# Mutating a nanobody against a PadR family regulator

The target is a PadR family transcriptional regulator from Halobacteriales, and the sequence used here may be one domain of it. Proteins of this family typically bind DNA through a winged helix-turn-helix fold.

Target sequence: MSDPQQVTEETPQPGTEDTLQSLVSEMNGVGSTDDAEPAAQTETIVAETARALFDESTLVVDDGMIKESLPELVTTLVELRESETHGMGVMEDLERFFGADLSPGTVYPVLHDLKDDDVLSVHELVQTKEYSVEDADAACERIEEAMAQHLAFGLLFRRALEELEDLGEDPIVEF

The site combines two helical stretches with a strand and its neighboring loop. The helical residues are M88, E92 and E95, then P104, G105, Y108, P109 and H112. Loop residues H86, S103, V126, Q127 and T128 lie around them, and K129 begins the strand side. The surface is therefore mixed: greasy and aromatic patches at M88, P104 and Y108, acids at E92 and E95, and a positive charge at K129.

The binder is a nanobody of 112 residues, numbered sequentially along the chain.

Starting nanobody: EVQLVESGGGLVQAGGSLRLSCVASGIDISNLPLAWYRQPPGNERDWVATIYGEKTRYADSVKGRFTVSRDNAKNTLYLQMNSLEPEDTATYYCWDMDNNIWGQGTLVTVSS

The predicted pose of the binder on its target:
């Protein structure tokens, strides 16, 4: 029986450093909407995801997995960025937050396709192109489909591990 | 009409150096993300280097040997290639990433 580690409201971290970090956060007004950093919201969400799924502070995803849902991931990164939503910003986010080692020739055609499909719109600033979500319904549909496919593989693999490791007859989870 | 024209390719011995130029017309490249790609004979195009503002990035295979730069006054992108190896033999292309415009390429042949 593999229980996900459940963190109740607070797992105490001993020492004064935890208290200091709490105070600094309150004084700095830590929030997703008041940051000067272009990808602050993205950083917060990625850190929360890494902690929730892997009990870690970083998230590393294989380039192959990233490529399978790259249009949906790019759409998400564009939506979460608060500024500098140009193609190089998306490239920086992929590398910084997911450890991606992708070339511009892999990422920019996806941006171009999303623009051509009216999922993203482009705003030109002094020859700099910035992106934003144009068709929110189309973006959501694409992201939901990608999510459903990854969940389907996850559930299938979990079942296969049960058969291979003889983990017993855990009930088929109602997920 | 926007055009990118590469030049400076040729035959060079291993260990040698070449400087490639990509002259743009019809567009000001000052703030554009630009890249160099190369296509080895019989293979797909491989990324070589990117320049965007003051930032540069390089493929691991060329890092330390190649330098990408831009001269805004001449509207020209450069690739300085040092310590050339036979594996660097390819047709080299410049790419305007935002506008999806490629040059026609310039052939570099590195002999052992």
């Amino acid at each position: 029986m593999s229980d996900p580690q459940q963190v109740t409201e607070e797992t105490p971290q001993p020492g004064t450093e935890d208290t200091l970090q709490s105070l600094v956060s309150e004084m700095n007004g830590v929030g997703s909407t008041d940051d000067a950093e272009p990808a602050a919201q993205t950083e917060t969400i990625v850190a929360e995801t890494a902690r929730a799924l892997f009990d870690e502070s970083t998230l590393v995803v294989d380039d192959g997995m990233i490529k399978e849902s790259l249009p949906e991931l790019v759409t998400t990164l564009v939506e979460l960025r608060e500024s500098e939503t140009h193609g190089m910003g998306v490239m920086e986010d992929l590398e910084r937050f997911f450890g991606a080692d992708l070339s511009p020739g892999t990422v920019y055609p996806v941006l171009h396709d999303l623009k051509d499909d009216d999922v993203l719109s482009v705003h030109e600033l002094v020859q700099t192109k910035e992106y934003s979500v144009e068709d929110a319904d189309a973006a959501c549909e694409r992201i939901e489909e990608a999510m459903a496919q990854h969940l389907a593989f996850g559930l299938l693999f979990r079942r296969a591990l049960e058969e291979l490791e003889d983990l017993g007859e855990d009930p088929i989870v109602e997920f | 009409e926007v055009q990118l024209v590469e030049s400076g390719g040729g035959l060079v011995q291993a260990g040698g150096s070449l400087r490639l130029s990509c002259v743009a017309s019809g567009i000001d490249i000052s703030n554009l993300p630009l890249a160099w790609y190369r296509q080895p004979p019989g293979n797909e195009r491989d990324w070589v280097a990117t320049i965007y503002g003051e930032k540069t990035r390089y493929a691991d295979s060329v890092k330390g040997r190649f330098t990408v730069s831009r001269d805004n006054a001449k509207n020209t992108l450069y690739l300085q290639m040092n310590s050339l190896e036979p594996e660097d033999t390819a047709t080299y292309y410049c790419w305007d990433m935002d506008n999806n415009i490629w040059g026609q390429g310039t052939l570099v042949t590195v002999s052992s």

In its modelled complex, CDR1 residues L32 and P33 touched the target's Q127 and M88. In CDR2, T50 and Y52 sat near M88, Y52 also hydrogen-bonded to H86, and K55 formed a salt bridge with E92. In CDR3, W95 and M97 covered P104 and Y108, D98 and N99 met K129, and N100 lay against H112. Framework residues Y37 and W47 held S103, P104 and G105.

Nothing here was measured in a laboratory: the structures were predicted, and each mutation's effect was called from how the structure prediction model scored the interface. Each variant was built on the best design so far and compared with it.

1. Against the best design so far, here the starting nanobody, D98F was predicted to lose heavily on binding. D98, in CDR3, had rested against the target's K129. With phenylalanine there, the model could not settle on a reliable placement, so no new contacts can be read. A likely reason is charge: aspartate is negative and suits a lysine, while phenylalanine is neutral. The starting design was kept.

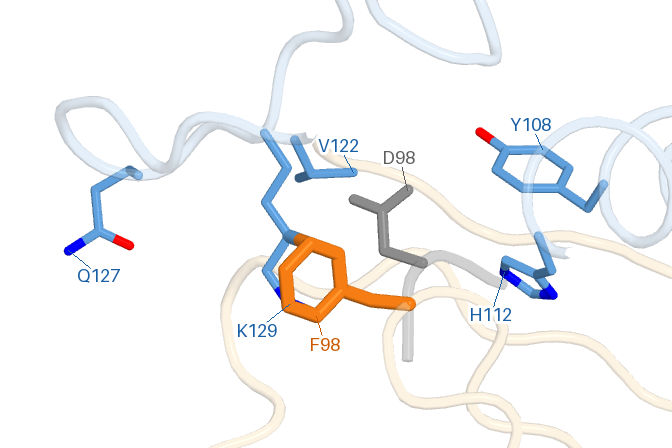
D98F beside target residues Y108, H112, Q127 and K129, with the old side chain in gray, the new one in orange and the target in blue. In every panel, a dashed line is a polar contact in that particular model; the description keeps to bonds found in a majority of the models.

2. With L34N and N100E introduced together, the predicted affinity of the binder for the target fell. L34, in CDR1, had no steady contact with the target, whereas N100, in CDR3, had packed against H112. Neither new side chain was placed with confidence. The pair cannot be separated, so the drop belongs to the combination, and the starting design stayed in place.

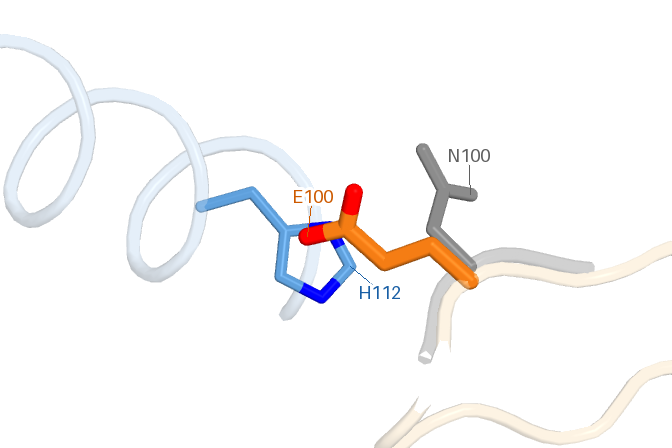
N100E near the target's H112, with the variant laid onto the earlier design's pose.

3. Where N99A and N100F were made together, this binder's predicted affinity slipped a long way. N99 had hydrogen-bonded to the target's K129, and N100 had packed on H112. The model gave no dependable position for either replacement. Alanine's side chain cannot hydrogen-bond, which may explain part of the loss, but the share due to N100F is unknown. The starting design remained the best.

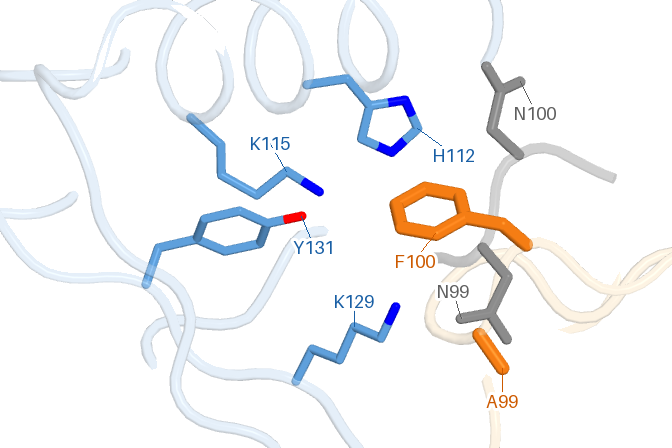
N99A and N100F near target residues H112, K115, K129 and Y131.

4. Against the best design so far, the variant with I27Y and T50K was predicted to lose badly on binding. I27, in CDR1, had made no lasting contact, while T50, in CDR2, had packed on the target's M88. The new arrangement was too uncertain to interpret. Lysine's charge may sit poorly beside a greasy methionine, though I27Y could also have contributed. Neither mutation was carried forward.

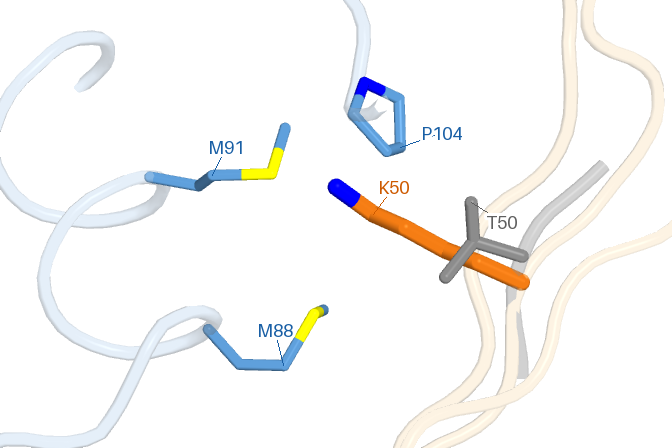
T50K near target residues M88, M91 and P104.

5. With T50F and R57H introduced, the predicted affinity of the binder for the target held about steady. F50 kept the contact with M88 and added one with P104, as a larger nonpolar side chain plausibly would. R57, also in CDR2, had only grazed M91, E95 and L102, and H57 had no steady contact at all. Any opposing effects of the two mutations cannot be told apart. The starting design was retained.

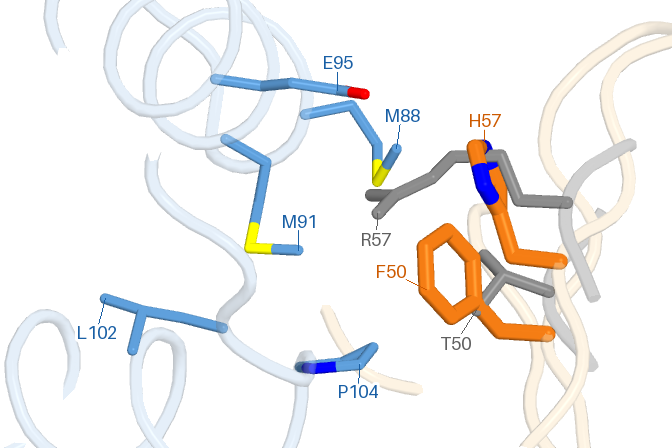
T50F and R57H near target residues M88, M91, E95, L102 and P104.

6. Where I29P and Y52F were made, this binder's predicted affinity climbed by a large margin. Position 29, in CDR1, had no steady contact before or after. In CDR2, Y52 had hydrogen-bonded to the target's H86 and packed on H86 and M88; F52 gave up the hydrogen bond, kept the packing and added T128. Elsewhere, the side chain of D98 gained a hydrogen bond to the backbone of K129. Phenylalanine's less polar ring may suit M88, but the two mutations were never tested apart. Both were carried forward.

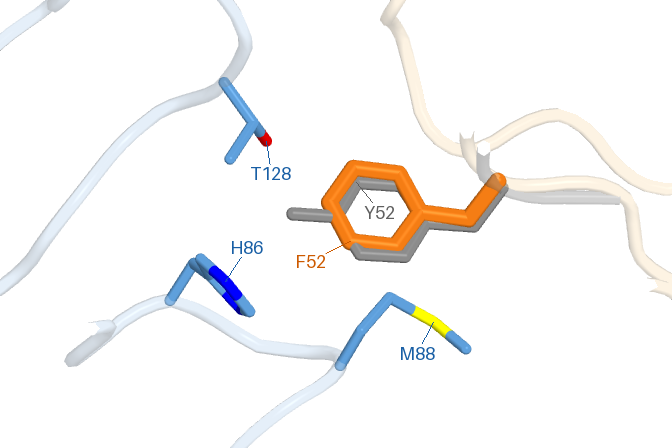
Y52F near target residues H86, M88 and T128.

7. Against the best design so far, now carrying P29 and F52, the variant with D98S and N100Q was predicted to lose heavily on binding. D98 had been hydrogen-bonded to H112, T128 and K129, and N100 had packed on H112. Neither replacement had a trustworthy placement. Serine lacks aspartate's negative charge, a plausible handicap next to K129, but N100Q may share the blame. Both mutations were dropped.

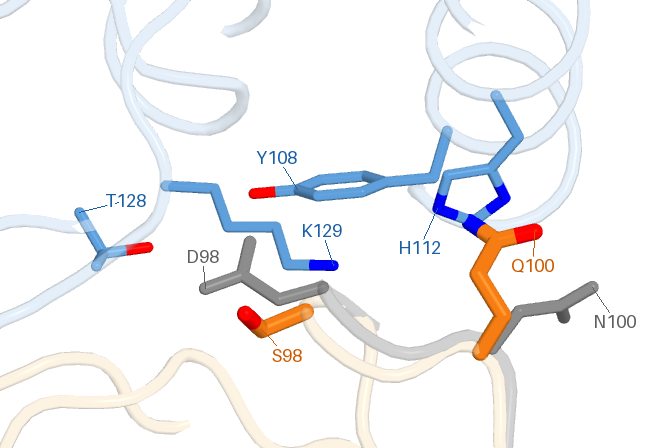
D98S and N100Q near target residues Y108, H112, T128 and K129, with the variant laid onto the earlier design's pose.

8. With M97W introduced, the predicted affinity of the binder for the target fell sharply. M97, in CDR3, had packed on P104 and Y108, and its backbone had hydrogen-bonded to H112. No confident arrangement emerged for W97. Both side chains are largely nonpolar, so size is the likelier problem: tryptophan is much bulkier and may not fit the same space. M97 was kept.

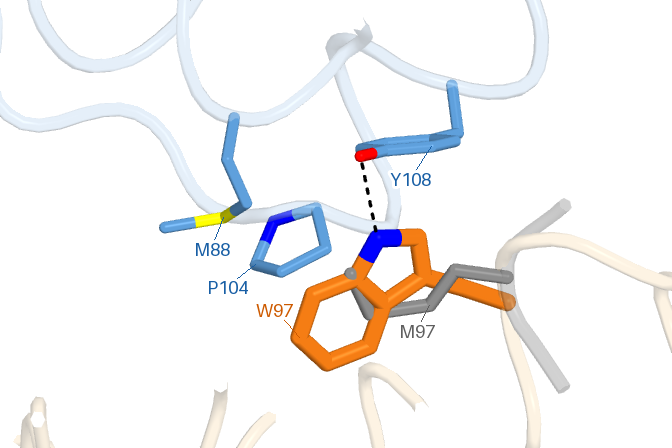
M97W near target residues M88, P104 and Y108.

9. Where N100L was made, this binder's predicted affinity climbed. N100 had packed on H112 alone; L100 packed on both Y108 and H112. P33 also gained contact with Y108, while W95 lost its contact there and the backbone of M97 lost its hydrogen bond to H112. The improvement came despite those losses, perhaps because a nonpolar side chain suits the aromatic face of Y108 better than a polar one. L100 joined the best design so far.

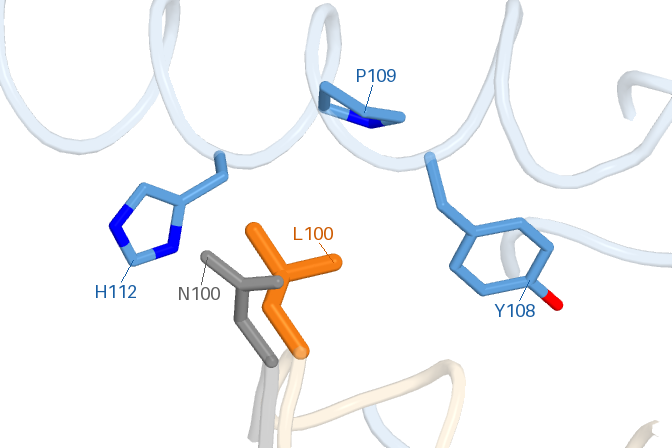
N100L near target residues Y108, P109 and H112.

10. Against the best design so far, D98W was predicted to lose heavily on binding. D98 had contacted T128 and K129 through several hydrogen bonds as well as packing. The model could not place W98 reliably. Like the earlier replacements at this position, tryptophan removes the negative charge facing K129, which probably matters. D98 was retained.

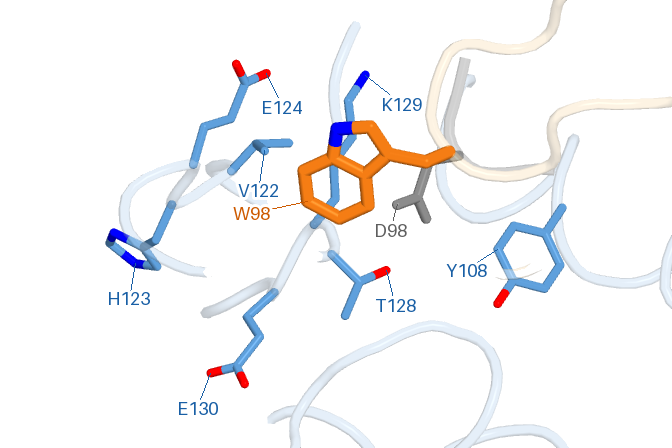
D98W near target residues Y108, T128, K129 and E130, with the variant laid onto the earlier design's pose.

11. With P33K introduced, the predicted affinity of the binder for the target dropped steeply. P33, in CDR1, had packed on M88 and Y108. K33 instead hydrogen-bonded to the backbone of Q127. T50 exchanged M88 for P104, L100 gained P109, and F52 lost H86 and T128. Putting a charge where a nonpolar residue had met M88 and Y108 may have been costly, and the new hydrogen bond did not make up for it. P33 was kept.

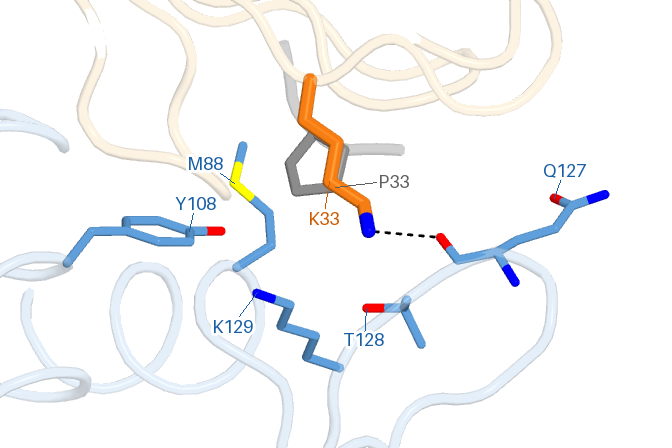
P33K near target residues M88, Y108, Q127, T128 and K129.

12. Where S30L and N31P were made, this binder's predicted affinity rose. S30 had no steady contact, but the backbone of L30 hydrogen-bonded to the target's Q127. N31 had packed on Q127, and P31 only brushed it. P29 now packed on V126 and Q127, and L32 made a backbone-to-backbone hydrogen bond with Q127. P33 lost its firm contacts with M88 and Y108, and F52 lost T128. The contacts suggest CDR1 settled closer to Q127, but the two mutations cannot be credited separately. Both were carried forward.

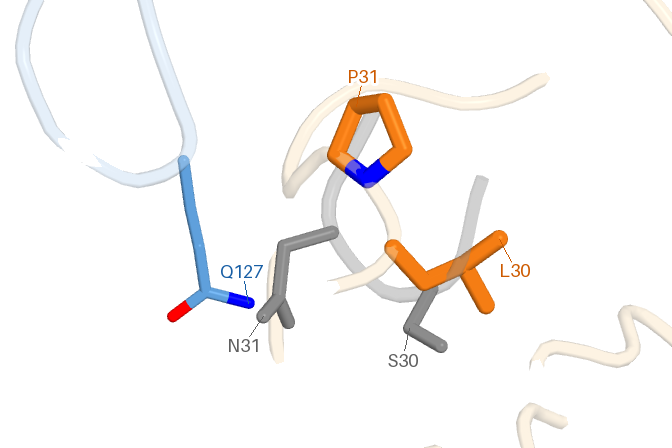
S30L and N31P near target residue Q127.

13. Against the best design so far, P29L was predicted to lose badly on binding. P29 had packed on V126 and Q127; L29 touched nothing steadily. The backbone hydrogen bonds of L30 and L32 to Q127 also disappeared, although P31 gained packing on Q127 and F52 regained T128. Both residues are nonpolar, so greasiness alone does not explain the result; proline's stiffness may help hold the loop. P29 stayed.

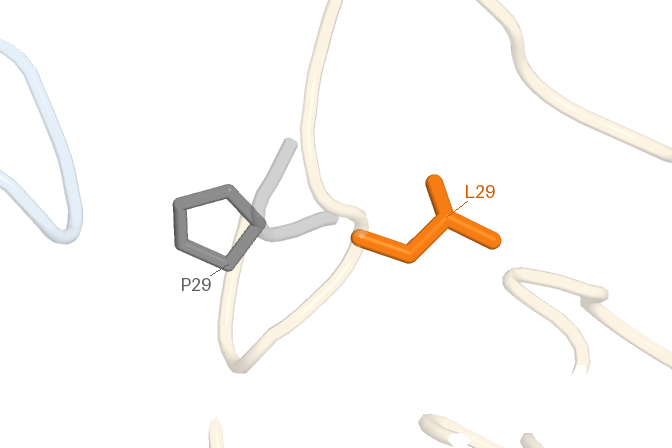
P29L, with the old binder laid onto the new pose and no target residue close enough to be drawn.

14. With P33F and F52R introduced, the predicted affinity of the binder for the target fell sharply. P33 had only weak contacts with M88, Y108, Q127 and T128, while F52 had packed on H86 and M88. Neither new side chain was confidently placed. Arginine's charge is a plausible poor match for M88, but P33F was changed at the same time and may have contributed. Both mutations were set aside.

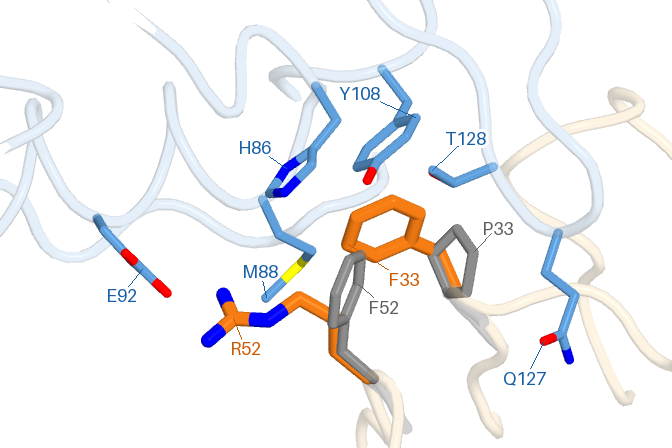
P33F and F52R near target residues H86, M88, E92, Y108, Q127 and T128, with the variant laid onto the earlier design's pose.

15. Where P33G was made, this binder's predicted affinity was roughly preserved. P33's light contacts vanished, T50 lost M88, and the backbone of D98 lost a hydrogen bond to K129. Since P33 had touched the target only weakly, its removal may have cost little. The design with P33 was kept.

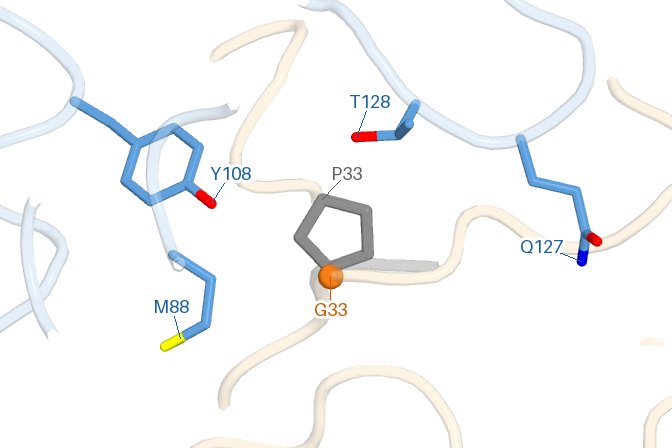
P33G near target residues M88, Y108, Q127 and T128.

The best design overall was therefore the one reached with S30L and N31P. It differs from the start by I29P, S30L, N31P, Y52F and N100L, and is predicted to bind far more strongly.

Final nanobody: EVQLVESGGGLVQAGGSLRLSCVASGIDPLPLPLAWYRQPPGNERDWVATIFGEKTRYADSVKGRFTVSRDNAKNTLYLQMNSLEPEDTATYYCWDMDNLIWGQGTLVTVSS

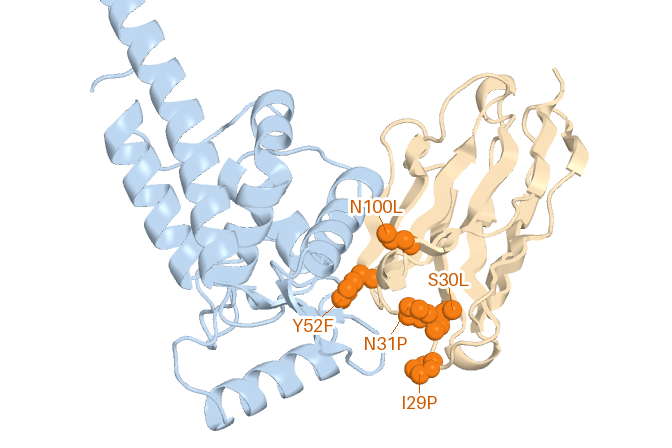
The whole final complex, with the target in pale blue, the binder in pale orange and the side chains that differ from the start as orange spheres.

What does this target want from a binder? The predictions favor an acid at position 98, facing K129 and T128: phenylalanine and tryptophan each did badly alone, and serine did badly alongside N100Q. N99 offers K129 a further hydrogen bond, though its value was never isolated. At position 100, leucine against Y108 and H112 is favored over asparagine; glutamate, glutamine and phenylalanine were tried only in losing pairs, so their own effects remain open. Position 97 favors methionine over bulky tryptophan near P104 and Y108.

In CDR2, the aromatic F52 suits H86 and M88, while lysine at 50 and arginine at 52 appeared only in losing pairs, a tentative warning against positive charge near M88. In CDR1, proline at 29 is favored over leucine once the loop lies along V126 and Q127. Position 33 seems to tolerate glycine but not lysine. The framework residues Y37 and W47, never varied, keep their contacts with S103, P104 and G105 in the final model and are sensible to leave alone.